The binder, an antibody Fv, covered a surface of the head decoration protein from Pseudomonadota that combines an extended N-terminal segment, aspartate-bearing loops and exposed hydrophobic side chains.

Target sequence: MPFIEQKPRTADFLLSEANGSRSRETGEMAPTATAIYAGQILALNADGRYVPFAGKGDEPDSPVKAVGVLYANVPASDEPQAVVVIRRDAEVAGELLFGLDADATTDLQEVGVIVRI

Starting design: VH: QVELVQSGAEVKKPGESLKISCKGSGYTFTKRNIGWVRQAPGKGLEWMGIILLFFDKTRYSPSFQGQVTISADKSISTAYLQWSSLKASDTAMYYCARGKKGGQGNYLDYWGQGTLVTVSS VL: DIALTQPASVSGSPGQSITISCTGTSSNSGYKVFMSWYQQHPGKAPKLMIYEDSNRASGVSNRFSGSKSGNTASLTISGLQAEDEADYYCSSSWGGSTPAVFGGGTKLTVL

This is the structural model for those sequences.
């Protein structure tokens, strides 16, 4: 049977969160040439908009931080888009995240987003 | 400069044990995954498994689960692949490779030079 | 499980463009799958060429481009040169940290 790619579902990565919507924040995704999917680990750019976390390279003091996880899929757009981000007090399934590495795990833990493997 | 240096070629007999090594340098070893890839003579590449050094977890491809052991010694930045009892069908080139971090998906951005393992009577 | 099918061989003349296909099949429902491409010259370790479907790895010529449509990834090499003669492997990865799979490989001959 041919492979049929399915997009990640809203919050598939989310194992637990604080009561109500306390773990979630609204914000803006920066313009993006490609769709970005639920479970994408995010950083903030200089304009305060979300971008995919691209990693810190091999530099120990990189100022780039993983700040949260994208809640729902976002299409490609030339314009900023309203998004919901898991920013705090949650457990997330590491195998369903995009861009996960040791640095992202450490940064997310600092805001109470715990990666489970 | 990122570098993965593997141990030298091995000639073994069936039933013997073997442990080959892959030493990483030029980066923070424990912040990256190490994958192992097999290539039988004249054949394609096969994923064997991956060690998640930060998490101290190992994942094996189904056909290699229980066939080999992947491990590491973080204090000397070295990953290992080992067999308790080699078979003639284990004759192959074995590569270690570093997992890329950042972005989406996992792929192997730097590769060792390979270790040729020959198992024959 | 994802199985990746590539043609066994392709050929082209210097200066031409060629495309190598990689078609996925799976018995599992698929989440987003990222494709990568590796070049291997005889006797050498593989080298990452394309990651995340279409991004060139550092130091890779812009003559190499990747794309994906549906369950088929494509590697296109424009302006073929003799040094492009090699084996090419596609690989799929699922997000997270699990092992991926390789396609069977495609031998590119430059005539």
């Amino acid at each position: 049977m041919p492979f049929i790619e399915q997009k990640p579902r809203t919050a598939d990565f989310l194992l637990s969160e604080a009561n109500g919507s306390r773990s979630r924040e609204t914000g803006e995704m920066a313009p993006t040439a490609t769709a970005i999917y639920a479970g994408q680990i995010l950083a903030l750019n200089a304009d305060g908009r979300y971008v995919p976390f691209a990693g810190k390279g091999d530099e120990p003091d990189s100022p780039v931080k993983a700040v949260g996880v994208l809640y729902a899929n976002v299409p490609a757009s030339d314009e900023p888009q309203a998004v919901v981000v898991i920013r705090r007090d949650a457990e997330v399934a590491g195998e369903l995240l995009f861009g996960l590495d040791a640095d992202a795990t450490t940064d997310l833990q600092e805001v109470g987003v715990i990666v489970r493997i | 400069q990122v570098e993965l240096v593997q141990s030298g070629a091995e000639v073994k007999k069936p039933g013997e044990s073997l442990k080959i090594s892959c030493k990483g340098s030029g980066y923070t070893f424990t912040k990256r995954n190490i994958g192992w890839v097999r290539q039988a003579p004249g054949k394609g590449l096969e994923w064997m498994g991956i060690i998640l050094l930060f998490f101290d977890k190992t994942r094996y491809s189904p056909s290699f689960q229980g066939q080999v052991t992947i491990s590491a010694d973080k204090s000397i930045s070295t990953a290992y692949l080992q067999w308790s009892s080699l078979k003639a069908s284990d004759t192959a080139m074995y590569y270690c490779a570093r997992g890329k971090k950042g972005g989406q998906g996992n792929y192997l951005d730097y590769w060792g030079q390979g270790t040729l393992v020959t198992v024959s009577s | 499980d994802i199985a990746l099918t590539q043609p066994a061989s392709v050929s082209g003349s210097p200066g031409q463009s060629i495309t190598i296909s990689c078609t996925g099949t799976s018995s599992n429902s698929g989440y987003k799958v990222f494709m990568s491409w590796y070049q291997q010259h005889p006797g050498k370790a593989p080298k990452l060429m394309i990651y995340e479907d279409s991004n060139r790895a550092s130091g890779v010529s812009n003559r190499f481009s990747g794309s994906k449509s549906g369950n088929t990834a494509s590697l296109t090499i424009s302006g073929l040169q003799a040094e492009d003669e090699a084996d090419y492997y596609c690989s799929s990865s699922w997000g997270g940290s699990t092992p991926a799979v390789f396609g069977g490989g495609t031998k590119l001959t430059v005539l």

All structures and outcomes were computed, with each variant judged by its predicted interface rather than by an assay. Numbering is sequential along each chain. Binder residues are marked heavy or light, and all others belong to the target. Each variant was built on, and compared with, the working design, meaning the best design up to that point.

## Variant 1

Heavy K31Y + F55R replaced a lysine that met Ala102 and paired with Asp103, and a phenylalanine lying against Leu100, Thr105, Val115 and Ile117. In silico, affinity declined sharply relative to the starting design. No reliable pose emerged, but losing a salt bridge and putting charge on a hydrophobic patch could both have contributed.

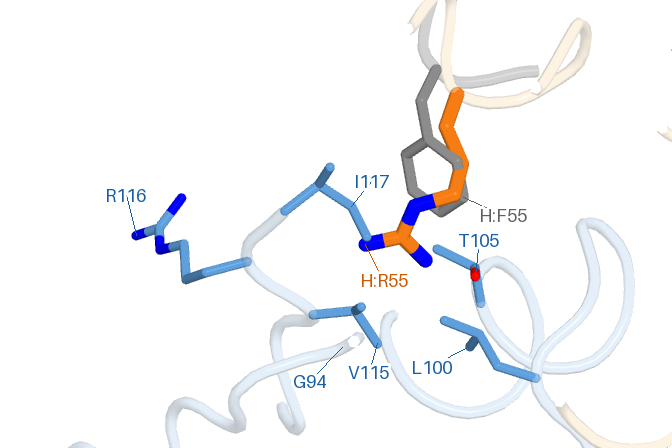
Heavy F55R is overlaid on the earlier pose near Leu100, Val115 and Ile117, with the old side chain gray, the new one orange and target residues blue. Throughout, dashed lines are the polar contacts of just the one model drawn; the text counts only contacts that most of the models share.

## Variant 2

Heavy G102P altered a CDR-H3 glycine that grazed Phe53, Ala54, Gly55, Gly99 and Asp101. Carrying it, the Fv was predicted to be a much weaker binder than the working design. The complex could not be modelled with confidence. The loop may need the small size or backbone freedom of glycine here.

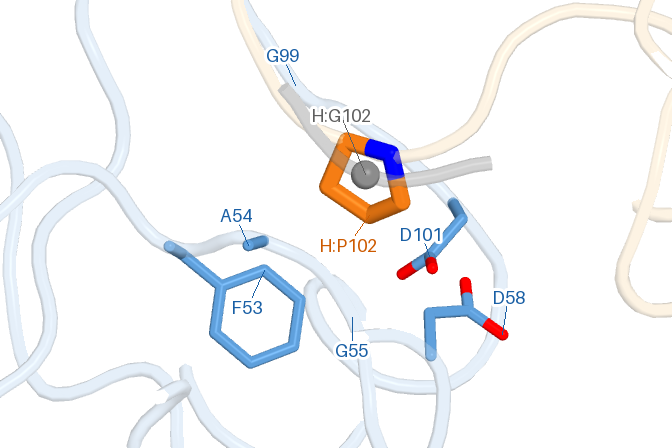
Heavy G102P is shown with Phe53, Ala54, Gly55 and Asp101.

## Variant 3

Heavy Y27R + G103W was combined with light S26M + T98K. Heavy Tyr27 had brushed Asp58, and heavy Gly103 had formed backbone hydrogen bonds with Phe53 and Gly99. Light Ser26 had rested on Phe3, while light Thr98 had no stable partner. In the model, this variant seemed to bind less strongly than the working design. Its placement was uncertain, although tryptophan could plausibly have crowded the backbone pairing.

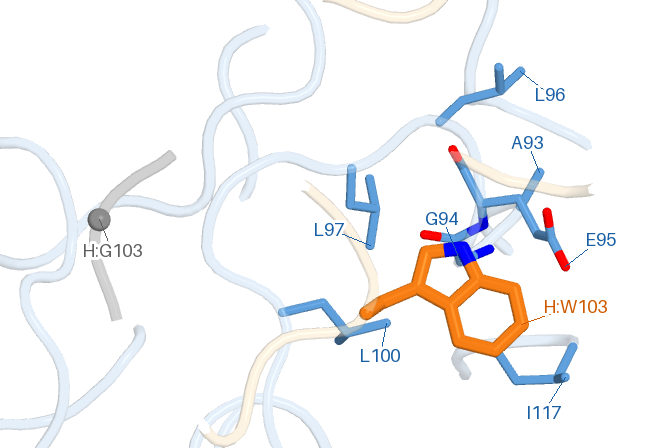
Heavy G103W is overlaid on the earlier pose near Glu95, Leu97 and Leu100.

## Variant 4

Heavy F55M changed only the phenylalanine on Leu100, Thr105, Val115 and Ile117. Our model suggested that recognition of the target was essentially unaffected, and the substitution was not kept. Methionine retained Val115 and Ile117, while heavy Phe54 picked up Leu100. A nonpolar side chain without a ring therefore appeared sufficient.

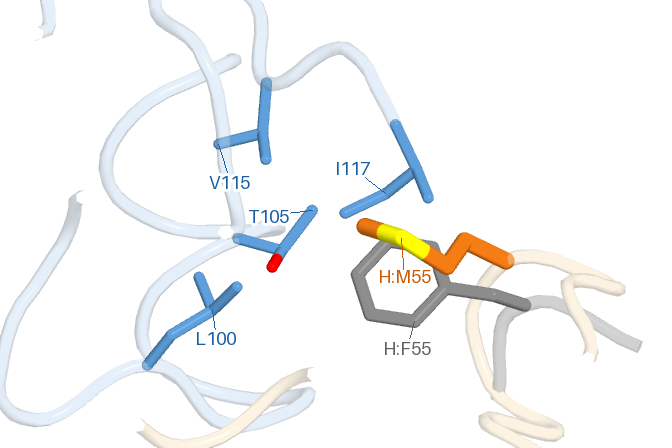
Heavy F55M is shown with Leu100, Thr105, Val115 and Ile117.

## Variant 5

Heavy Y27W + F55R + R59L + G103T replaced, respectively, residues that skimmed Asp58, covered the Val115 patch, formed a salt bridge with Glu95 and paired with the target backbone. With these present, the binder's hold was expected to loosen greatly. No dependable pose was obtained. The variant shared heavy F55R with variant 1, but neither isolated it.

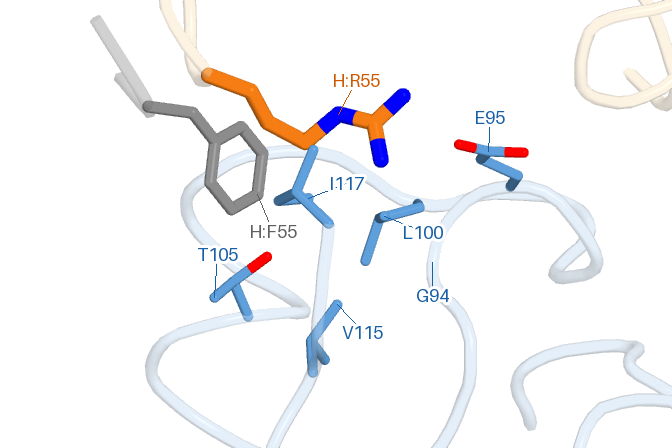
Heavy F55R is shown with Leu100, Val115 and Ile117.

## Variant 6

Heavy Q104R replaced a CDR-H3 glutamine that hydrogen-bonded to Gln40 and lay against both it and Phe98. Computed affinity improved greatly, and this variant became the working design. Arginine kept only the Phe98 contact, while light Phe34 gained Tyr37 and light Ser26 lost Phe3. A cation beside an aromatic ring can be favorable, but the contacts did not explain so large a gain.

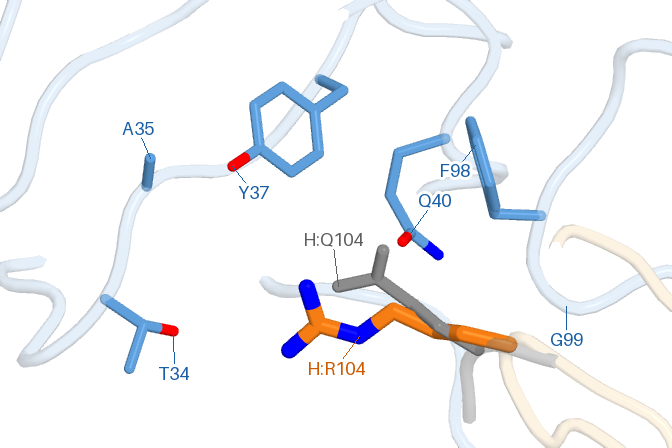
Heavy Q104R is shown with Tyr37, Gln40 and Phe98.

## Variant 7

Heavy R32L + G103S + R104A and light S97N changed the respective partners of Asp58, Gly99, Phe98 and Glu95. So altered, the Fv was predicted to be a far weaker binder than the working design. The pose shifted: leucine and serine made no lasting contacts, alanine only grazed Leu97, and asparagine scarcely reached Glu95. Heavy Lys101 also lost its bonds to Gly57 and Asp103, suggesting a wider disturbance of CDR-H3.

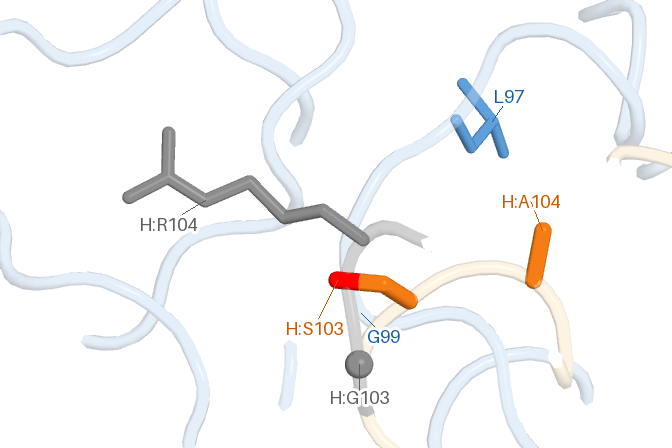
Heavy G103S + R104A is shown near Leu97 and Gly99, with the old binder overlaid on the new pose.

## Variant 8

Heavy K57W accompanied light G30W + Y31I + S97R. In the working design, heavy Lys57 lay on Ile117 and light Ser97 on Glu95, while light Gly30 and light Tyr31 skimmed the N-terminal segment. The modelled variant seemed to bind much less strongly. In a shifted pose, heavy Trp57 reached Glu95 and Ile117 and light Arg97 met Leu96, but neither new CDR-L1 residue engaged the target. Added bulk may have displaced the binder.

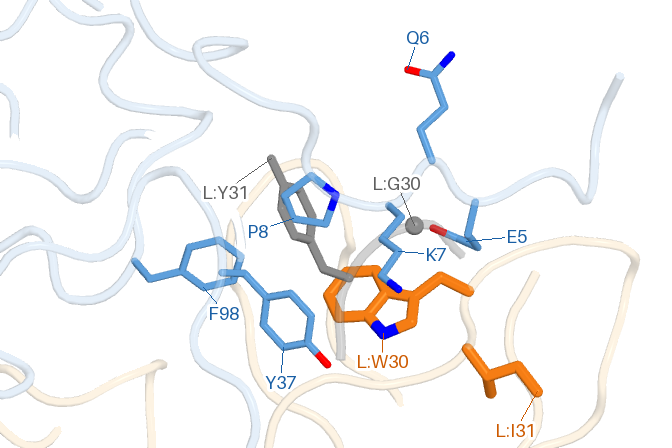
Light G30W + Y31I is shown near Glu5, Gln6 and Pro8, with the old binder overlaid on the new pose.

## Variant 9

Heavy R32G + G103Y replaced the partners of Asp58 and Gly99, and light G30M + G96W replaced glycines in faint contact with Ile4 and Leu97. Our model suggested that the set hindered recognition. The binder moved, and light Trp96 hydrogen-bonded to the Gly94 backbone and lay against Leu100 and Ile117. These contacts apparently did not offset the losses, which included the Asp58 salt bridge and the Gly99 backbone bond.

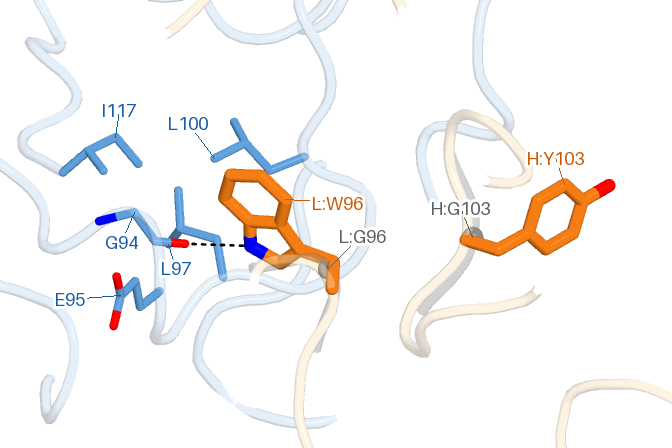
Light G96W and heavy G103Y are shown with Gly94, Leu100 and Ile117.

## Variant 10

Light Y31I + S97I replaced the tyrosine that skimmed Glu5 through Pro8 and the serine on Glu95. With both present, the binder's hold was predicted to tighten, and the pair was carried forward. Light Ile97 contacted Gly94, Glu95 and Ile117, light Ile31 remained peripheral, and light Ser26 regained Phe3. Broader nonpolar packing by CDR-L3 was a plausible cause, although neither substitution was tested alone.

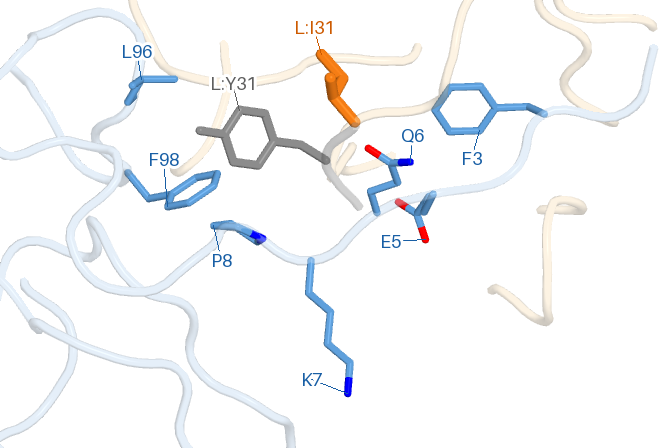
Light Y31I is shown with Phe3, Glu5, Gln6 and Pro8.

## Variant 11

Light G30I + I31R + W94R + G96S spanned CDR-L1 and CDR-L3. Light Gly30 had paired with the Ile4 backbone, light Ile31 had brushed the N-terminal segment, light Trp94 had lacked a regular partner, and light Gly96 had grazed Leu97. In silico, affinity improved over the working design, and all four were kept.

Light Ile30 rested on Phe3 and paired with the backbones of Ile4 and Gln6. Light Arg31 lay along Pro8, Leu96 and Phe98, formed a salt bridge with Asp12, and hydrogen-bonded to the Ala38 and Leu96 backbones. Light Ser96 bonded to the Leu100 backbone, whereas light Arg94 hardly reached Glu95. The long stem and charged tip of light Arg31 seemed suited to its partly nonpolar, partly acidic site, but the gain could be assigned only to the set.

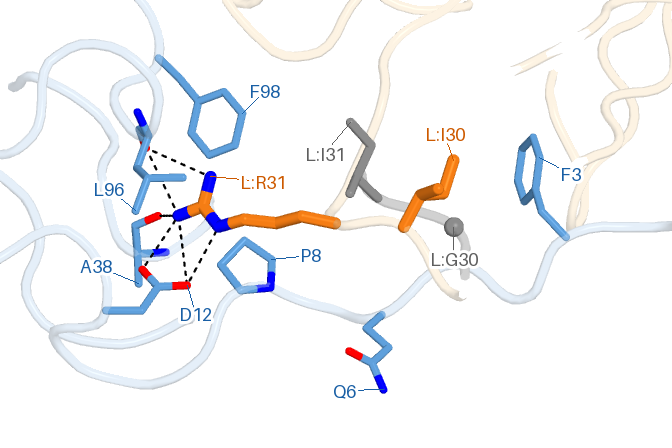
Light G30I + I31R is shown with Phe3, Pro8, Asp12, Leu96 and Phe98.

## Variant 12

Heavy R59Y was joined by light I30W + R31T + V33E. Heavy Arg59 by then only brushed Ile117, light Ile30 and light Arg31 made the contacts just described, and the light Val33 backbone bonded to Glu5. Carrying these substitutions, the Fv was predicted to be a weaker binder than the working design. Heavy Tyr59 hydrogen-bonded to Glu95, but light Trp30 and light Thr31 disengaged, and light Glu33 merely grazed Tyr37. Loss of the CDR-L1 network probably outweighed the new bond.

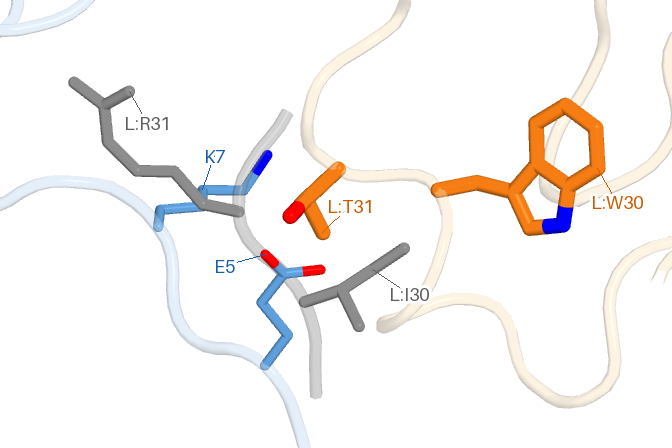
Light I30W + R31T is shown near Glu5 and Lys7, with the old binder overlaid on the new pose.

## Variant 13

Heavy G102S replaced a glycine whose backbone now hydrogen-bonded to Asp101. In the model, this variant seemed to bind far less strongly than the working design. Serine kept that bond, added others to Gly55 and Asp101, and pressed against Phe53 and Ala54, while heavy Lys101 switched from Asp58 to Asp101. The added contacts did not explain the result. Together with variant 2, it suggested that the loop depends on a conformation best adopted by glycine.

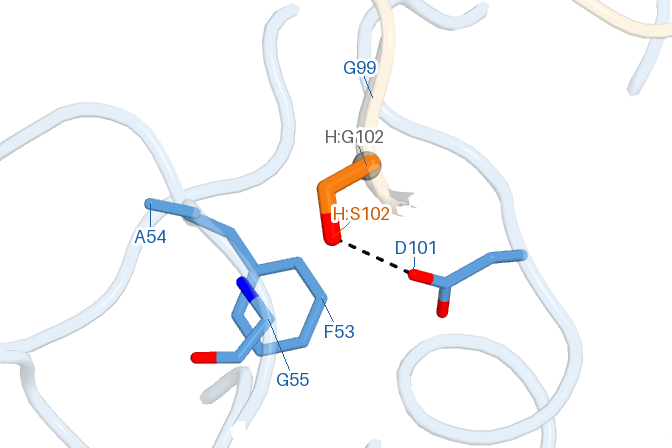
Heavy G102S is shown with Phe53, Ala54, Gly55 and Asp101.

## Variant 14

Heavy K101Q and light I97S replaced a lysine bonded to Gly57 and Asp58 and an isoleucine then lying on Gly94, Glu95 and Leu100. Our model suggested that the pair severely hindered recognition. In a shifted pose, glutamine met Asp101 and hydrogen-bonded to Asp103, serine made only glancing contacts, and CDR-H3 lost its bonds to Gly99 and Gln40. Lost charge pairing, lost packing or both may have been responsible.

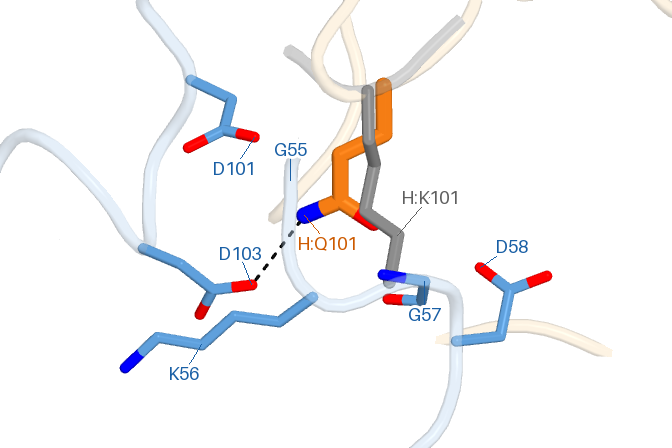
Heavy K101Q is shown with Gly57, Asp58, Asp101 and Asp103.

## Final design and target preferences

Variant 11 was the best overall, with a confidently modelled interface and far better predicted binding than the start. It carried heavy Q104R and light G30I + Y31R + W94R + G96S + S97I.

Final design: VH: QVELVQSGAEVKKPGESLKISCKGSGYTFTKRNIGWVRQAPGKGLEWMGIILLFFDKTRYSPSFQGQVTISADKSISTAYLQWSSLKASDTAMYYCARGKKGGRGNYLDYWGQGTLVTVSS VL: DIALTQPASVSGSPGQSITISCTGTSSNSIRKVFMSWYQQHPGKAPKLMIYEDSNRASGVSNRFSGSKSGNTASLTISGLQAEDEADYYCSSSRGSITPAVFGGGTKLTVL

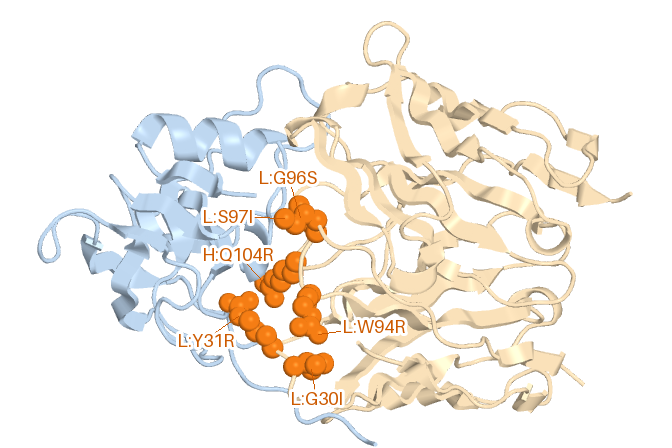
The final complex is shown with the target pale blue, the binder pale orange and side chains that differ from the start as orange spheres.

In the heavy chain, the predictions favored positive charge facing the acidic loops, with heavy Lys31 at Asp103 and heavy Arg32 and heavy Lys101 at Asp58. Single substitutions supported glycine at heavy 102 and arginine over glutamine at heavy 104, beside Phe98. Either phenylalanine or methionine suited heavy 55, against Val115 and Ile117.

In the light chain, where substitutions were tested only in groups, the predictions favored isoleucine at light 30 over Phe3, arginine at light 31 reaching Asp12, a small hydrogen-bond donor at light 96 and isoleucine at light 97. They argued against proline or serine at heavy 102 and, less certainly, against any side chain at heavy 103, arginine at heavy 55, tryptophan at light 30 and removal of the basic residues facing the target's aspartates.